# Side-chain requirements for a nanobody against a DUF3703 protein

The site considered here, on a DUF3703 domain-containing protein from Gammaproteobacteria, mixes nonpolar, polar and charged side chains across helices and adjoining loops. A nanobody must cover the nonpolar patches while satisfying the polar groups it screens from water. All structures and binding outcomes described here are computed, and none has been measured.

Target sequence: MNKKQQQGYDLYYRSAKKNLKKGNYQQAMTDLGYCHILSKNSYLQHLKIHWRMLLVGFKNGNLKEVRVQMFRCFMAFATAPMLAGTQPNGNPGDSNHGFFDKLTIPEILQEYF

Starting nanobody: QVQLVESGGGLVQAGDSLRLSCAASGRTFSLLQMGWFRQAPGKERERVASILVSSGTTDYADSVKGRFTISRDNAKRTLYLQMNTLKPEDTAVYYCAALDFYPSDYWGQGTQVTVSS

Here is the predicted structure of the unmutated complex.
């Protein structure tokens, strides 16, 4: 990730940790979704975000999220070397969005690329 | 749907302070981030400050750190930007912006801030 992507990622990751400590699980998932968008072209960060989403889903008792994120952790691990050079898209990576959905990156988030 | 309306812009002298307001209406409970952007003539729009609604986490552009403060009044559904020690280079149209979960962004119409030397 470039310096701007790292700045945005760190902002949302800090926010996710704060929300998780407060038990604000939905808000933590949204913060991680922004991290996911910003980390699309970074293997380790991308995998880390799906793992964190799995953990938040488990703590929230959201069985759909847990099931989805187990699959996406596996896919991120298994396909990671082939993701180099892929273009970012606006898919947050949570269970309310399809695995293959391609979404426009909002202008607010584009400033971090 | 969310609507954002800025106010508080104007003409001031260098060293002065201004406070911008952004009134949010519509489905504001779905907003997860709000912020201020600015666009000077002949330049690209740039981030000034952001606030994450639930965590309260803030972030500022390096050029405004220590001079500008972003804040939000949840009861009034209003975003503020307190701008202190204004400089001529702060002259721009200032936009209120918000981001939801989907994600979609929302933008105000902008308010002009002009700082004379």

Numbering is sequential along each chain and follows no antibody scheme. Each trial modifies the incumbent, the best design so far, and is compared with it.

## 1. Position 57

Replacing T with G at position 57 of the binder is expected to lower affinity sharply. In CDR2, T57 rests against target L11, whereas the variant cannot be placed reliably. Glycine removes the side chain and loosens the backbone, and either effect could be responsible.

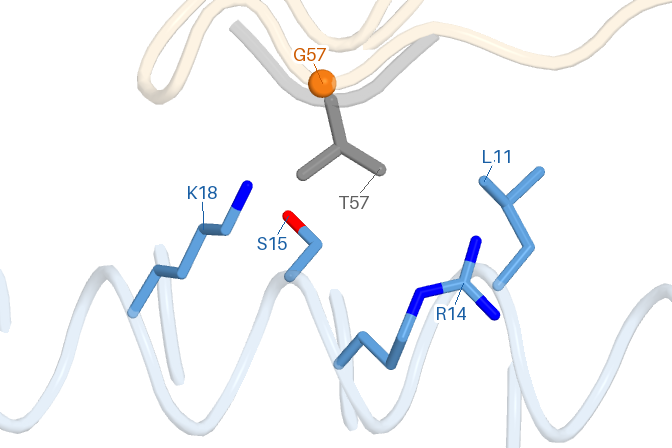
T to G at position 57 on the earlier pose, with the old side chain gray, the new residue orange and target L11, R14, S15 and K18 blue. Throughout, dashed lines are the polar contacts of just the one model drawn; some don't hold up in repeat predictions, and the text doesn't count them.

## 2. Position 54

There is reason to expect that S to N at position 54 makes binding much weaker. This CDR2 serine hydrogen-bonds to target N19 and N24 and lies against Q27. Asparagine is also polar but yields no dependable pose, perhaps because it is too large.

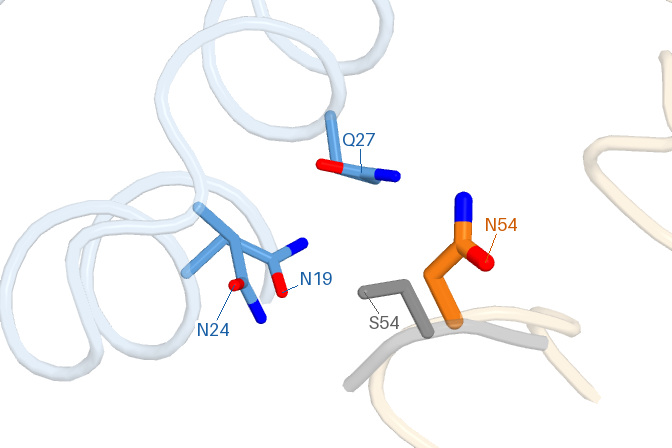
S to N at position 54, beside target N19, N24 and Q27.

## 3. Position 52

Versus the incumbent, the variant with L to F at position 52 is probably the weaker binder. In CDR2, L52 nestles against target L11, Y12 and S15. The variant's placement is uncertain, and a rigid ring may fit this surface less well.

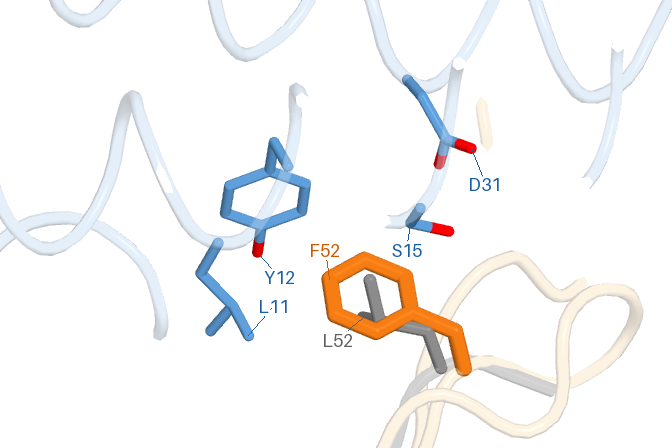
L to F at position 52, beside target L11, Y12, S15 and D31.

## 4. Position 102

Y to F at position 102 gives a much worse predicted binder, with no trustworthy pose. This CDR3 tyrosine makes a backbone hydrogen bond to target H97. Phenylalanine could do likewise, so the contacts leave the loss unexplained.

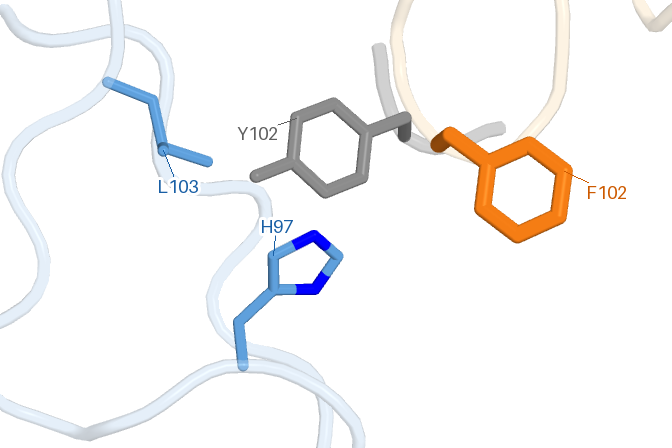
Y to F at position 102 on the earlier pose, near target H97 and L103.

## 5. Position 54

With S to D at position 54, predicted binding falls far behind the incumbent's. No reliable arrangement succeeds the serine's hydrogen bonds to target N19 and N24. Since neutral asparagine also fares badly, size is a simpler explanation than charge.

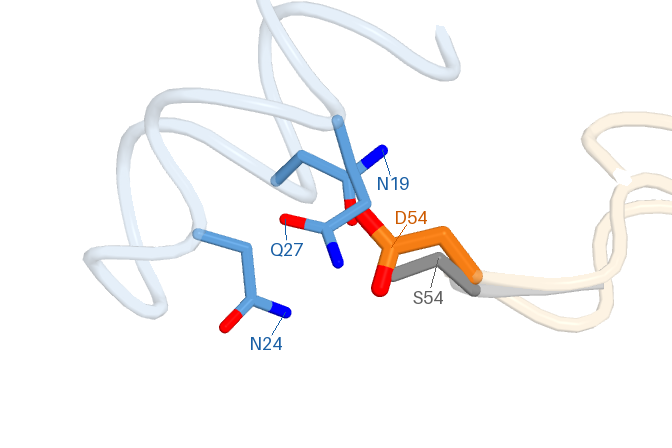
S to D at position 54 on the earlier pose, near target N19, N24 and Q27.

## 6. Positions 33, 52 and 105

Together, Q to A at position 33, L to D at position 52 and D to A at position 105 are expected to reduce affinity greatly. The alanines remove side chains that hydrogen-bond to target Y12 (from Q33 in CDR1) and to the backbone of target E107 and I108 (from D105 in CDR3). The aspartate brings charge to where leucine covered target L11 and Y12. The pose is unresolved, and blame cannot be apportioned.

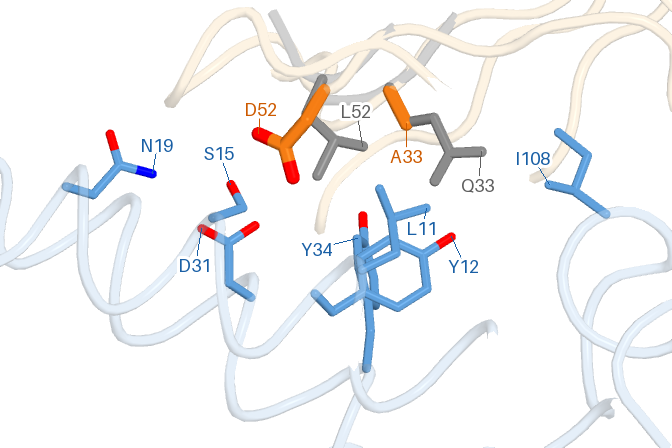
L to D at position 52 and Q to A at position 33 on the earlier pose, near target L11, Y12 and S15.

## 7. Position 101

There are grounds to expect that F to K at position 101 weakens binding. The CDR3 ring lies against target T30, D94 and H97. Lysine could in principle pair with D94, but no convincing pose emerges, and losing the ring may be the cost.

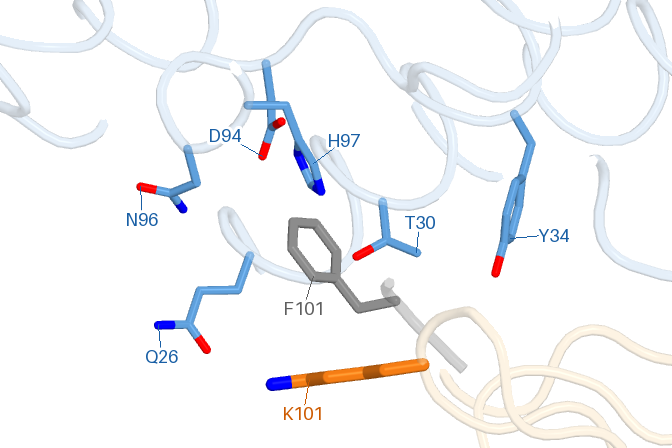
F to K at position 101, near target T30, D94 and H97.

## 8. Position 99

The variant with L to M at position 99 is probably a far weaker binder than the incumbent. In CDR3, L99 sits among target Y34, P106, I108 and L109. Methionine is also nonpolar, yet its variant finds no settled placement, suggesting that leucine's branched shape matters.

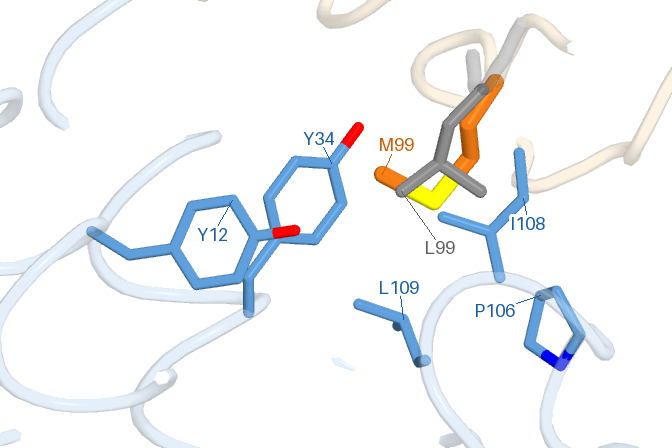
L to M at position 99 on the earlier pose, among target Y34, P106, I108 and L109.

## 9. Position 104

S to R at position 104 gives a better predicted binder, which becomes the incumbent. Both residues merely graze target P106 from CDR3. Binder P103 gains contact with target I37, while binder D105 loses its hydrogen bond to the backbone of target I108. These shifts offer no clear explanation for the gain.

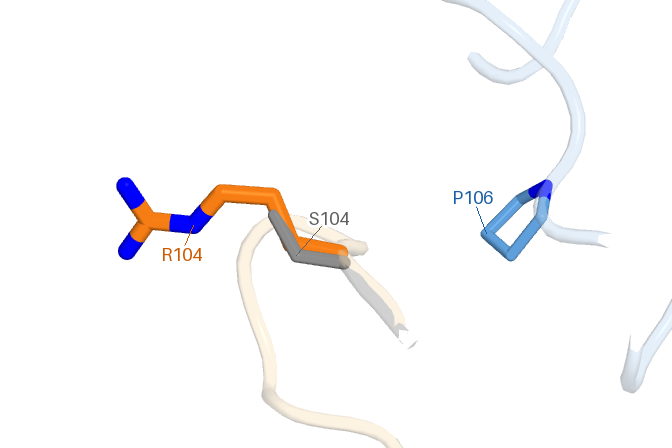
S to R at position 104, beside target P106.

## 10. Position 57

With T to I at position 57, predicted binding surpasses the incumbent's, and the replacement is retained. Threonine now only brushes target L11 and K18, whereas isoleucine settles against R14 and S15. Binder S55 gains a backbone hydrogen bond to target K18, although binder P103 leaves target I37. Considered alongside glycine, this suggests that more nonpolar bulk helps, plausibly by covering the hydrocarbon stem of the target's arginine.

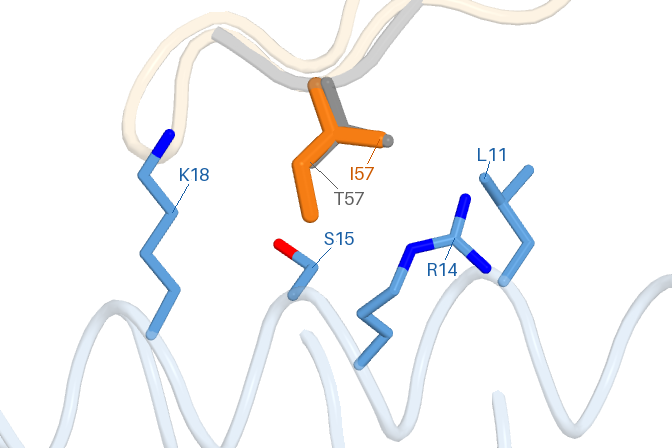
T to I at position 57, beside target L11, R14, S15 and K18.

## 11. Position 103

Replacing P with L at position 103 is expected to lower affinity substantially. The CDR3 proline meets target P92, L103 and P106, while the variant has no credible pose. Proline's ring may both fit this nonpolar patch and hold the loop in shape.

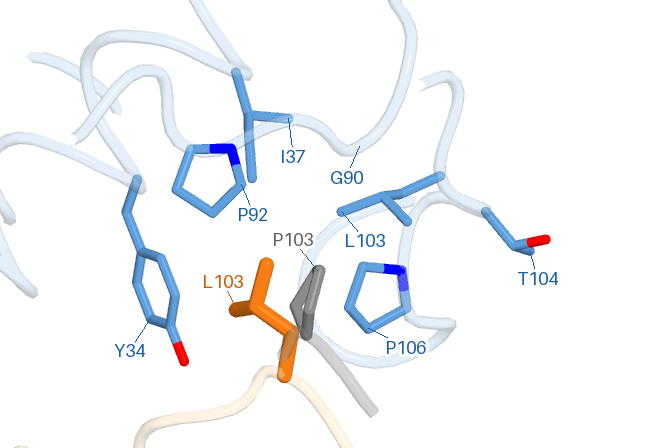
P to L at position 103, near target P92, L103 and P106.

## 12. Positions 33, 101 and 103

There is reason to expect that combining Q to L at position 33, F to Y at position 101 and P to L at position 103 makes binding much weaker. The modelled nanobody docks differently. Its residue 33 trades target Y12 for F77, residue 101 loses steady contact, and residue 103 moves to target K48, W51 and R52. The proline replacement, damaging alone, could account for the decline.

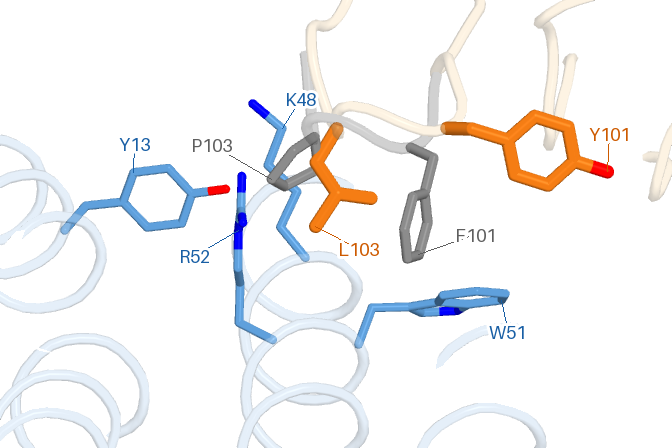
P to L at position 103 and F to Y at position 101, with the old binder laid onto the new pose near target Y13, K48, W51 and R52.

## 13. Position 55

Against the incumbent, the variant with S to N at position 55 is probably much the weaker binder. This CDR2 serine lies close against target S15 and K18 and hydrogen-bonds to both, the latter through backbone. The variant's pose is doubtful, perhaps because a larger side chain crowds the helix.

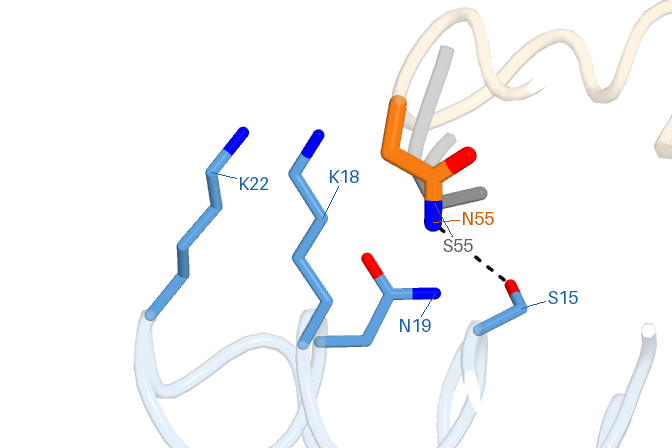
S to N at position 55, beside target S15, K18, N19 and K22.

## 14. Positions 99, 101 and 104

L to Q at position 99, F to W at position 101 and R to K at position 104 give a far worse predicted binder, with no secure placement. Glutamine brings polarity to the target cluster around Y34 and I108, and tryptophan enlarges the ring facing target T30 and H97. The arginine had no lasting contact. No individual effect is isolated.

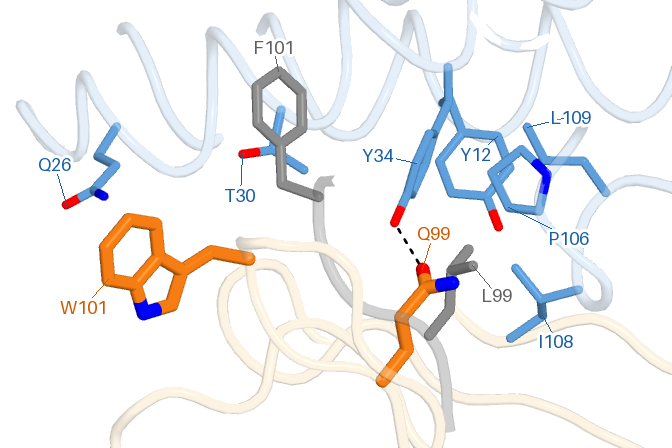
L to Q at position 99 and F to W at position 101, near target T30, Y34, I108 and L109.

## 15. Positions 29, 32 and 101

With F to S at position 29, L to N at position 32 and F to Y at position 101, predicted binding exceeds the incumbent's, and all three are carried forward. In CDR1, position 29 has no stable contact before or after, and N32 keeps leucine's contacts with target T30 and Y34. Y101 only skims those residues, giving up the ring's contacts with target P92, D94 and H97. Binder S54 gains a backbone hydrogen bond to target K22, and binder P103 regains target I37. The loops may sit more favorably, but no single replacement can be credited.

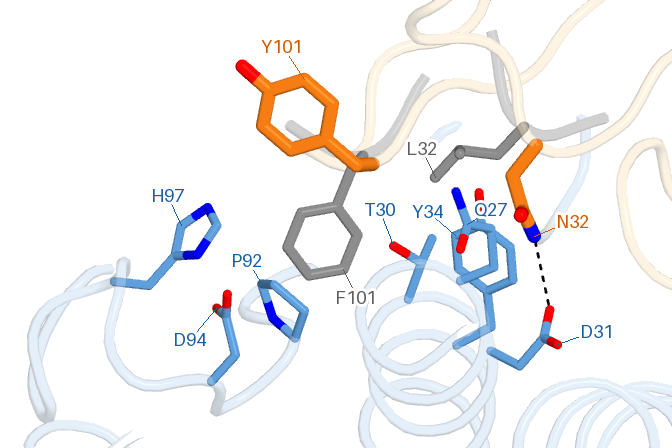
F to Y at position 101 and L to N at position 32, near target T30, Y34, P92 and H97.

## 16. Positions 55, 100 and 103

Jointly, S to F at position 55, D to Y at position 100 and P to R at position 103 are expected to cut affinity severely. With no reliable pose, the contacts of S55 with target S15 and K18, the backbone hydrogen bond from D100 to target Y34, and the fit of P103 against target I37, P92 and P106 are all in doubt. The result agrees with the earlier sensitivity of positions 55 and 103 but says little about position 100.

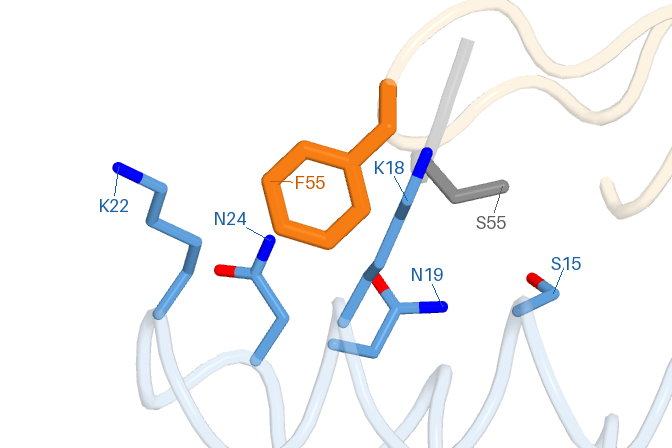
S to F at position 55, near target S15, K18, N19 and K22.

## 17. Position 52

L to V at position 52 can be expected to weaken binding. Valine keeps target L11 and Y12 and adds S15, while binder R47 and D105 gain contact with target Y112 and E107, respectively. However, binder S54 loses its bond to target K22, and binder P103 loses target I37. With phenylalanine also unfavorable, leucine's size and shape seem the best match.

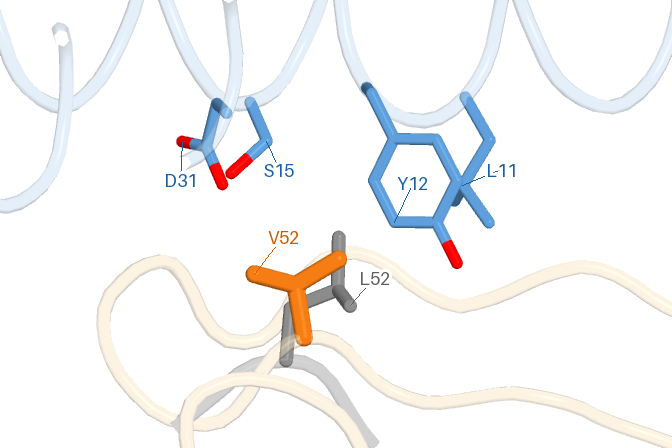
L to V at position 52, beside target L11, Y12, S15 and D31.

## 18. Positions 32, 98 and 101

The variant with N to F at position 32, A to G at position 98 and Y to F at position 101 is probably a weaker binder than the incumbent. F32 adds target Q27 to T30 and Y34, and F101 extends its light contact to target P92 and H97. In CDR3, G98 grazes target I108 as alanine did, while binder D105 loses its since-restored hydrogen bond to that residue's backbone. Wider contact brings no benefit here, and the cause remains unassigned.

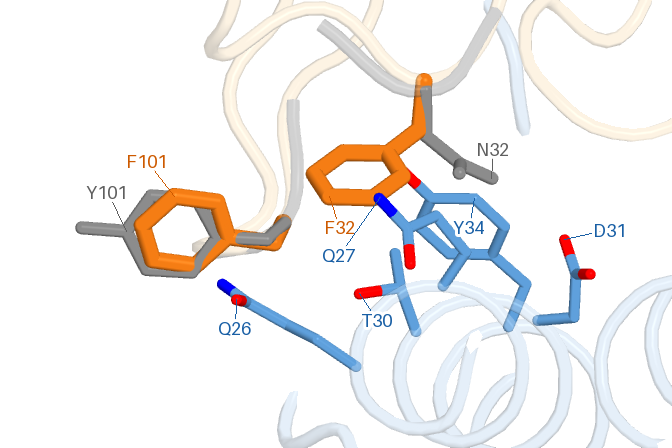
N to F at position 32 and Y to F at position 101, near target Q27, T30 and Y34.

## The resulting design and its interface

The best design comes from trial 15 and carries S29, N32, I57, Y101 and R104. It has a confidently modelled interface and is predicted to bind far better than the starting nanobody.

Final sequence: QVQLVESGGGLVQAGDSLRLSCAASGRTSSLNQMGWFRQAPGKERERVASILVSSGITDYADSVKGRFTISRDNAKRTLYLQMNTLKPEDTAVYYCAALDYYPRDYWGQGTQVTVSS

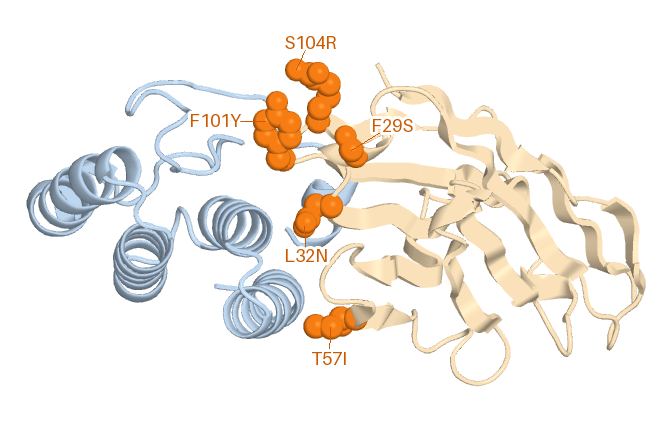
The final complex, with the target pale blue, the binder pale orange and side chains that differ from the start as orange spheres.

In CDR3, the predictions favor leucine at position 99, against target Y34, P106, I108 and L109, and proline at 103, against target I37, P92 and P106. They also favor tyrosine at 102 and arginine at 104, for reasons the contacts do not reveal. S29, N32 and Y101 are supported only as a group.

In CDR2, they favor small serines at 54 and 55, leucine at 52 against target L11 and Y12, and isoleucine at 57 along target R14, S15 and K18. The modelled interface also retains the hydrogen bond from binder Q33 to target Y12, binder D105 beside the target backbone at E107 and I108, framework F37 and W107 against target I108, and salt bridges from framework R45 and R47 to target E107 and E111, although none of these binder residues is tested alone.

The predictions argue against enlarging the serines at 54 and 55, placing glycine at 57 or lysine at 101, and exchanging L52, L99, Y102 or P103, even for chemically similar residues.